User: The target is a putative T7SS-secreted protein from Streptomyces, possibly a single domain of it.

Target sequence: MTNRPTDWHVLDLDRDPVPGDPLEVKELARKLGDFADDVSSALRSVRGLSGDTAVQDWAGLSGDAYREQFGDLPNELGKLEKSYRLASGSLETYWPKLETAQADADRALAQGRTARQDLDAAKTTQGNANDWVGSAVQRELATGTPSTGTVWTGP

Starting minibinder: DEDEELLKEITDEERERADRMFDTLKPIFPSDSKFEKFLQLLKIAAMRQGDKSLARLAQAMIVKAEKR

Backbone model:
Amino acid sequence: MTNRPTDWHVLDLDRDPVPGDPLEVKELARKLGDFADDVSSALRSVRGLSGDTAVQDWAGLSGDAYREQFGDLPNELGKLEKSYRLASGSLETYWPKLETAQADADRALAQGRTARQDLDAAKTTQGNANDWVGSAVQRELATGTPSTGTVWTGP
Amino acid sequence: DEDEELLKEITDEERERADRMFDTLKPIFPSDSKFEKFLQLLKIAAMRQGDKSLARLAQAMIVKAEKR
Repeated sequence: MTNRPTDWHVLDLDRDPVPGDPLEVKELARKLGDFADDVSSALRSVRGLSGDTAVQDWAGLSGDAYREQFGDLPNELGKLEKSYRLASGSLETYWPKLETAQADADRALAQGRTARQDLDAAKTTQGNANDWVGSAVQRELATGTPSTGTVWTGP
Repeated sequence: DEDEELLKEITDEERERADRMFDTLKPIFPSDSKFEKFLQLLKIAAMRQGDKSLARLAQAMIVKAEKR
């Protein structure tokens, strides 16, 4: 089960940059490895058939007929096992990297949340300072203007 | 009937494995007839080797091939 954050817009992202569930990837790796093991077992059984005349007799096959019909099979099963084994190993390497990337992304998101909070606080402080300047200007106009016009005789 | 006895102990996980193995192995064979003959040979070899898990997988694949 994945409990990924959803507020990626804090980082100006449309969505989670590293979606997925590392534990599901780990489980897939296990399943692919189990399949490779099943193929390995089949490969052993197939190899045993070439030397088991009782099984060949039950199947109605001579050793030559068996080789003609199924001669490439051990090679194909070997390739299949190897492919699934490699895929399993690749996913075993990948899932911790996905986990780490998700942790890094989540840390960046947390930093972004803090930066947004700091920006909001700075905007509030700036607004309060602007209000203070406006009030000081109004006090200056109210106290300084009405009584000073008599000093200049200009003429 | 004896084939049904093999499948009485098959788990859901083993059935999933059999389905996956069926789909993966079938394209290797040039015909359904050769694939089905291979499945029968695999079952017999697994039983003679005492590999009950592989025998169950082979039997499940045989039944799947017959349902087509």

Advisor: All structures and binding changes discussed here are computed predictions, not measurements.

User: What do Thr24Val and Lys34Thr do to the starting binder?

Advisor: The calculation favors the pair, and this design becomes the template. In helix 2, Val24 keeps threonine's contacts with the target's Phe35 and Leu80 but loses Tyr84. In helix 3, Thr34 rests against the target's Phe70, which lysine only grazed. Less polar side chains plausibly suit these hydrophobic neighbors, though neither substitution can be credited alone.

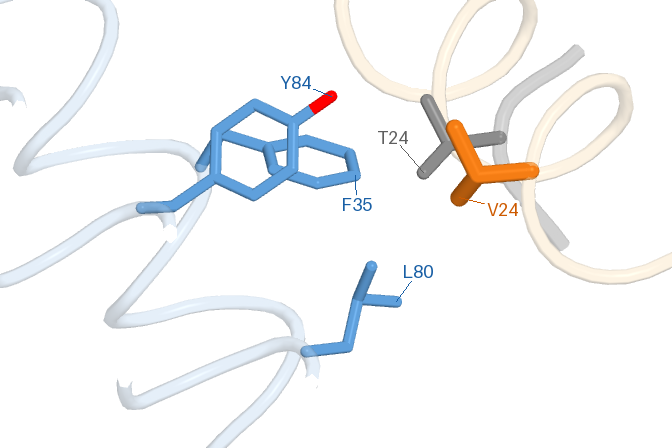
Thr24Val beside Phe35, Leu80 and Tyr84, with the old side chain gray, the new one orange and target residues blue. The close-ups each come from a single predicted structure, whose polar contacts are dashed; the text goes by what most predictions agree on, which may be fewer bonds.

User: How about Leu57Lys in helix 4?

Advisor: The modelled interaction gets stronger. Leucine lay against the target's Asp38 without complementing its charge, whereas lysine forms a salt bridge, the likely source of the gain. The binder's Arg17, already paired with Asp38, also bridges to the target's Asp34. Lys57 joins the template.

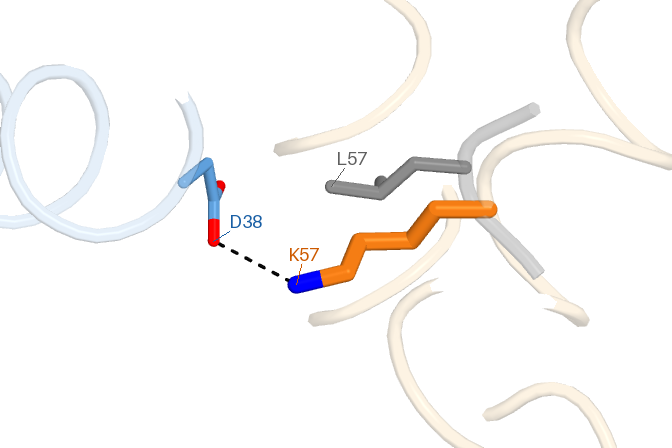
Leu57Lys with the target's Asp38.

User: And Lys64Arg, further along that helix?

Advisor: It ranks about the same. Neither side chain makes steady contact with the target, and the charge is conserved, so the template keeps lysine.

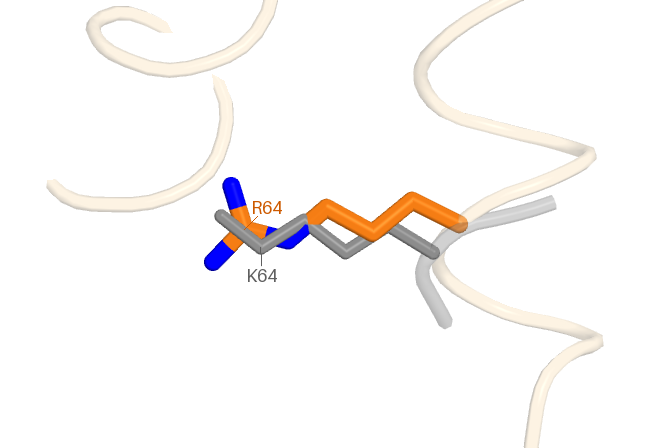
Lys64Arg, with no target residue near enough to draw.

User: What happens with Arg48His and Lys57His?

Advisor: This design is expected to be a much weaker binder and is set aside. Arg48 and Lys57 formed salt bridges with the target's Asp52 and Asp38, respectively, and both become hydrogen bonds. Histidine is shorter and mostly neutral, so lost charge pairing is a likely cause.

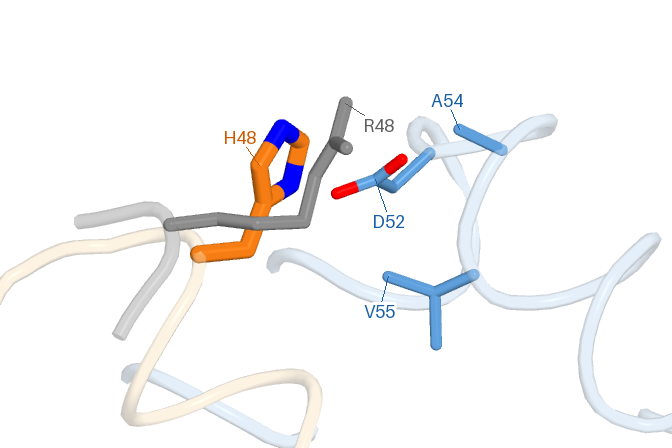
Arg48His near the target's Asp52, Ala54 and Val55.

User: What about Ala46Asn with Leu54Asn?

Advisor: It ranks lower than the template. Asn54 hydrogen-bonds to the target's Ser41, where leucine packed, while Asn46, like alanine, hardly reaches the target. The binder's Gln49 also loses its hydrogen bond and packing with the target's Ser45. The new polar contact apparently does not repay those losses.

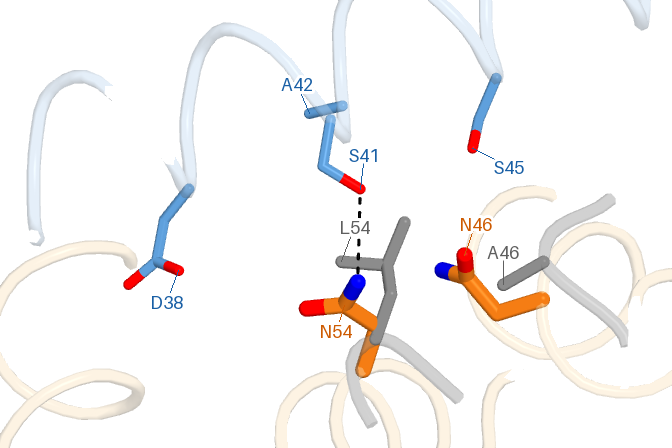
Leu54Asn and Ala46Asn by the target's Asp38, Ser41, Ala42 and Ser45.

User: How do Arg17Tyr, Arg20Glu and Phe29Ser fare together?

Advisor: They are strongly disfavored by the calculation, which finds no reliable binding arrangement. In the template, Arg17 pairs with the target's Asp34 and Asp38, Arg20 lies against its Lys31, and the loop residue Phe29 touches its Leu73. Removing positive charge and a hydrophobic contact could both hurt, but the effects cannot be separated.

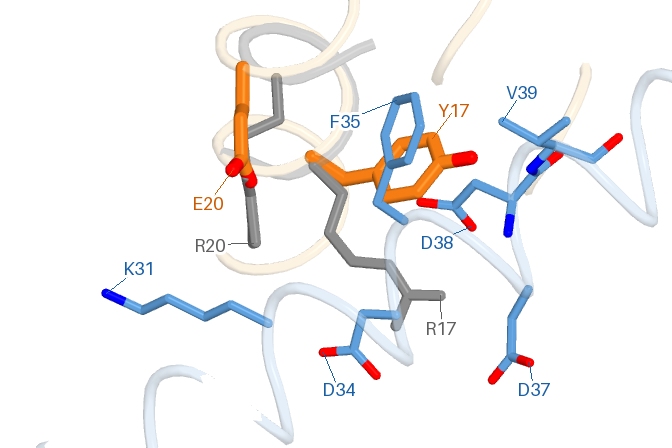
Arg17Tyr and Arg20Glu, overlaid on the template's pose, near the target's Lys31, Asp34, Phe35 and Asp38.

User: And Glu16Leu with Arg17Phe?

Advisor: The pair is expected to reduce affinity sharply, and the binder's placement becomes uncertain. Glu16 only brushed the target's Lys31, so the more evident loss is Arg17's salt bridges. Phenylalanine has no charge to offer those aspartates.

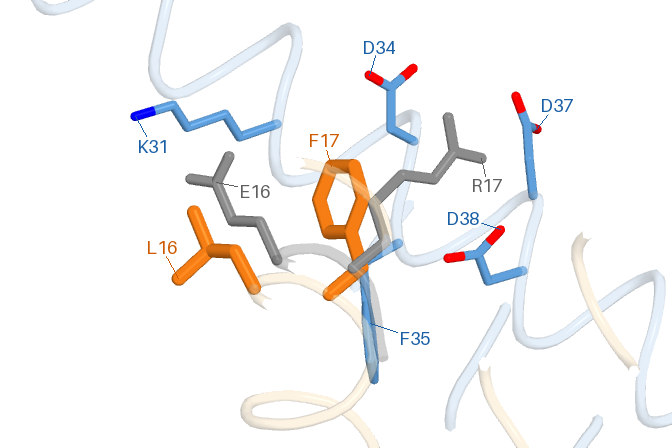
Arg17Phe and Glu16Leu near the target's Lys31, Asp34, Phe35 and Asp38.

User: What does Arg17Asn do by itself?

Advisor: The modelled interaction gets much weaker. Short, neutral asparagine scarcely reaches the target's Asp34 and Asp38, where arginine both packed and paired charges. This substitution isolates the position and suggests that polarity is insufficient without reach and positive charge. Arg17 stays.

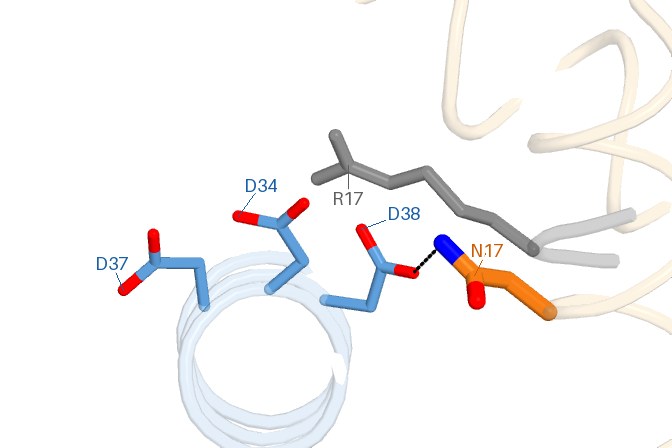
Arg17Asn facing the target's Asp34, Asp37 and Asp38.

User: What about Leu42Phe, Ala46Val and Gln49Ile in helix 3?

Advisor: This design ranks far lower, with no dependable docking. Leu42 sat against the target's small Ala42, while Ala46 skimmed its Ser45 and Gln49 hydrogen-bonded to that serine. Extra bulk may crowd this surface, and isoleucine's side chain cannot hydrogen-bond, but both explanations are tentative.

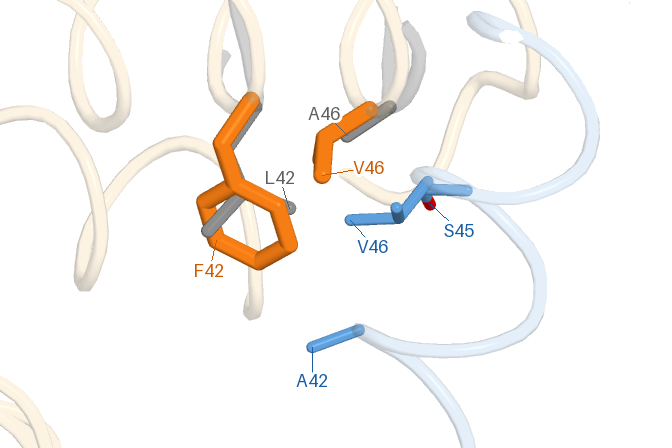
Leu42Phe and Ala46Val beside the target's Ala42, Ser45 and Val46.

User: And Val24Ile, Leu42Arg and Leu54Lys?

Advisor: The calculation heavily disfavors them and yields no trustworthy complex. Val24 nestled among the target's Phe35, Leu80 and Tyr84, while Leu42 and Leu54 met its Ala42 and Ser41. Placing long, charged side chains against those small, neutral residues may be costly, though the larger isoleucine could also contribute.

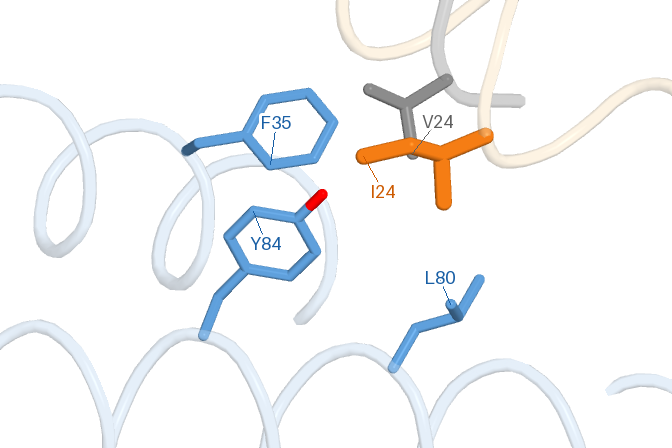
Val24Ile among the target's Phe35, Leu80 and Tyr84.

User: Does Ile28Met change anything?

Advisor: Predicted affinity is essentially unchanged. Methionine touches the target's Glu76, whereas isoleucine has no steady partner in the template. A nonpolar contact with an acidic residue may be worth little, and Ile28 is retained.

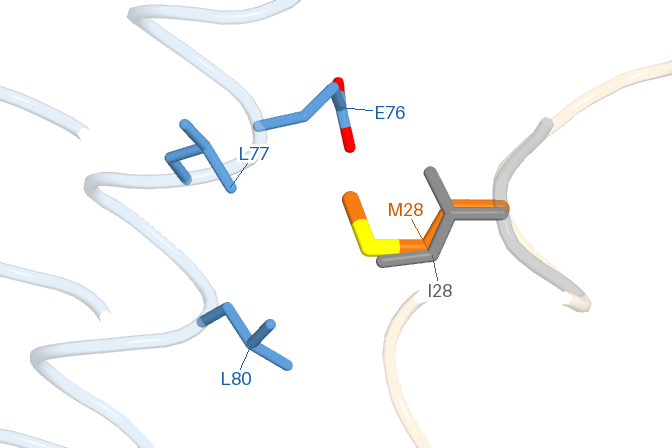
Ile28Met near the target's Glu76, Leu77 and Leu80.

User: What does Lys57His do alone?

Advisor: It is expected to make a far weaker binder. Histidine packs against the target's Asp38 and hydrogen-bonds to it, but the salt bridge is gone. Together with the leucine comparison, this points to charge as the useful feature. This substitution could explain the earlier double-histidine result, leaving the cost of Arg48His unknown.

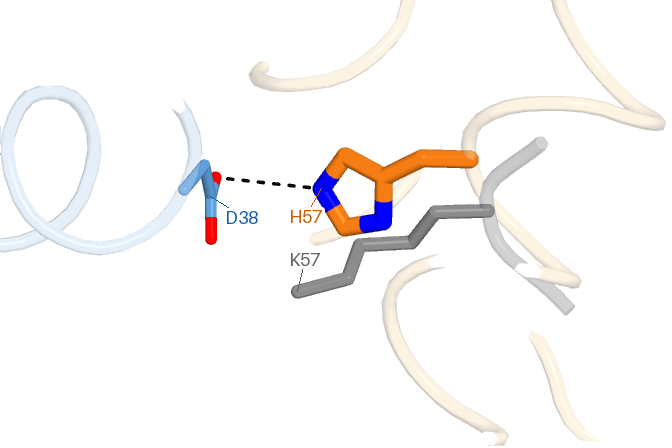
Lys57His with the target's Asp38.

User: How about Glu13Gln with Lys57Glu?

Advisor: The design ranks far below the template, and no convincing binding mode emerges. Gln13 removes a negative charge near the target's Asp34, but Glu57 puts one where lysine paired with its Asp38. Repulsion there probably outweighs any relief, although Glu13Gln is not assessed alone.

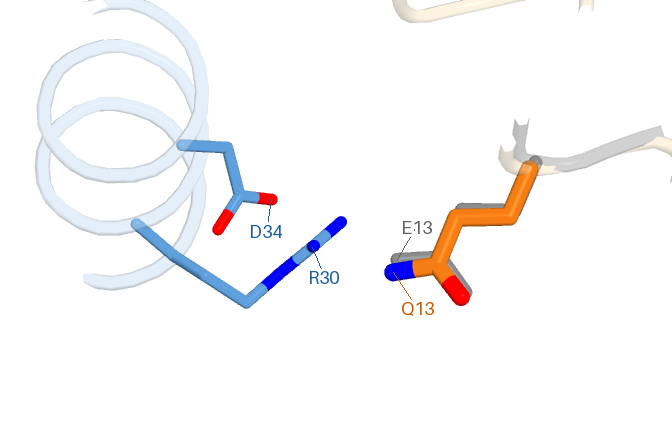
Glu13Gln, overlaid on the template's pose, near the target's Arg30 and Asp34.

User: What comes of Arg17Met, Ile44Leu and Ala46Arg?

Advisor: The modelled interaction weakens, so none is kept. Met17 lies against the target's Asp34 and Phe35 but gives up arginine's salt bridges. Leu44 preserves isoleucine's contacts with the target's Val55 and Trp58. Arg46 gains a hydrogen bond to the target's Ser45, yet sits near the like charge of its Arg44. Either electrostatic change could be responsible.

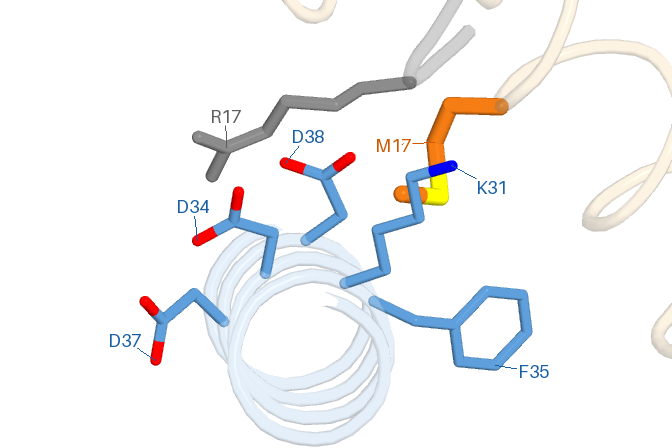
Arg17Met near the target's Lys31, Asp34, Phe35 and Asp38.

User: And Met21Tyr?

Advisor: It is expected to reduce affinity greatly, leaving no well-defined complex. Methionine fitted against the target's Phe35 and Asp38. A broad, rigid ring may not fit where that flexible chain did, though there are no dependable new contacts to confirm this.

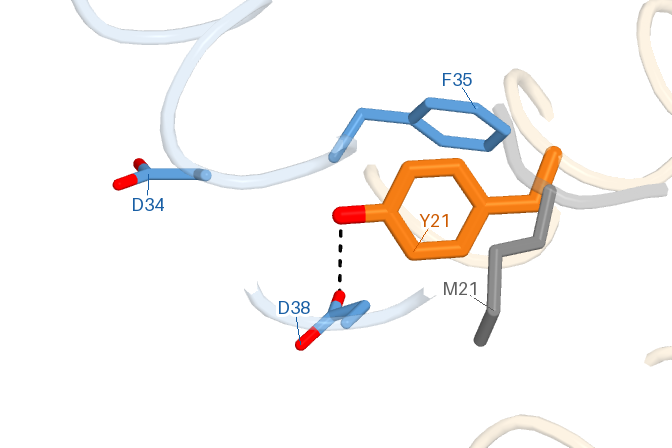
Met21Tyr beside the target's Asp34, Phe35 and Asp38.

User: What about Arg20Phe, Ile44Tyr and Ala45Gly?

Advisor: The calculation favors this design, and it becomes the template. Arg20 lay against the target's Lys31, whereas Phe20 meets its Leu32, Phe35 and Tyr84, a natural setting for an aromatic ring. Tyr44 keeps the target's Val55, trades Trp58 for Leu49, and hydrogen-bonds to Asp52. Gly45 largely gives up alanine's packing on the target's Ser45 and Leu49. The rings plausibly outweigh that loss, but no substitution is isolated.

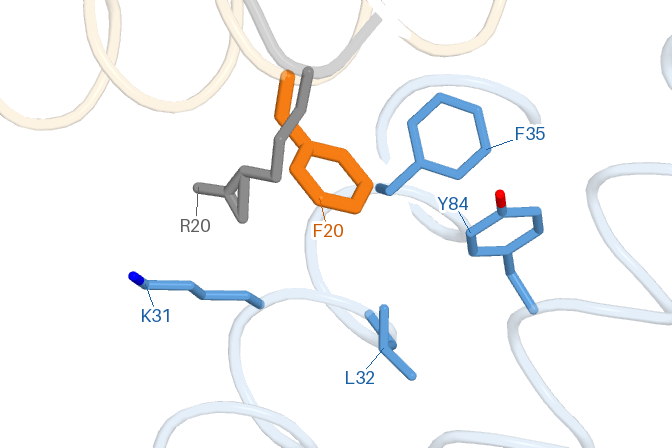
Arg20Phe with the target's Lys31, Leu32, Phe35 and Tyr84.

User: Which design is best overall?

Advisor: That last one, which carries Arg20Phe, Thr24Val, Lys34Thr, Ile44Tyr, Ala45Gly and Leu57Lys. It ranks far above the starting binder, and its interface is predicted with confidence.

Final sequence: DEDEELLKEITDEERERADFMFDVLKPIFPSDSTFEKFLQLLKYGAMRQGDKSLARKAQAMIVKAEKR

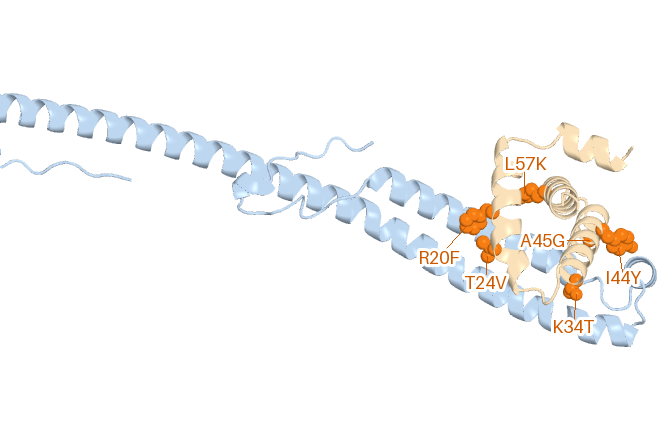
The final complex, with the target pale blue, the binder pale orange and side chains that differ from the start as orange spheres.

User: What does this target want from a binder?

Advisor: The predictions most clearly favor long, positive side chains facing the target's Asp34 and Asp38, supplied by the binder's Arg17 and Lys57. The binder's Arg48 similarly pairs with the target's Asp52, though its separate value is unresolved.

They also favor hydrophobic coverage. The binder's Phe20, flexible Met21 and compact Val24 gather around the target's Phe35, with Phe29 and Phe38 on its Leu73, and Thr34 and Leu41 on its Phe70. The binder's Tyr44 combines packing with a hydrogen bond. Support for Phe20, Val24, Thr34 and Tyr44 comes from grouped substitutions, while the others' role is partly read from contacts.

The predictions argue against neutral or acidic replacements at binder positions 17 and 57, and against tyrosine at 21. More tentatively, they favor keeping leucine at 42 and 54, alanine at 46 and glutamine at 49. Conservative changes at 28 and 64 make little computed difference, and a hydrogen bond appears to be a poor trade for the salt bridge to the target's Asp38.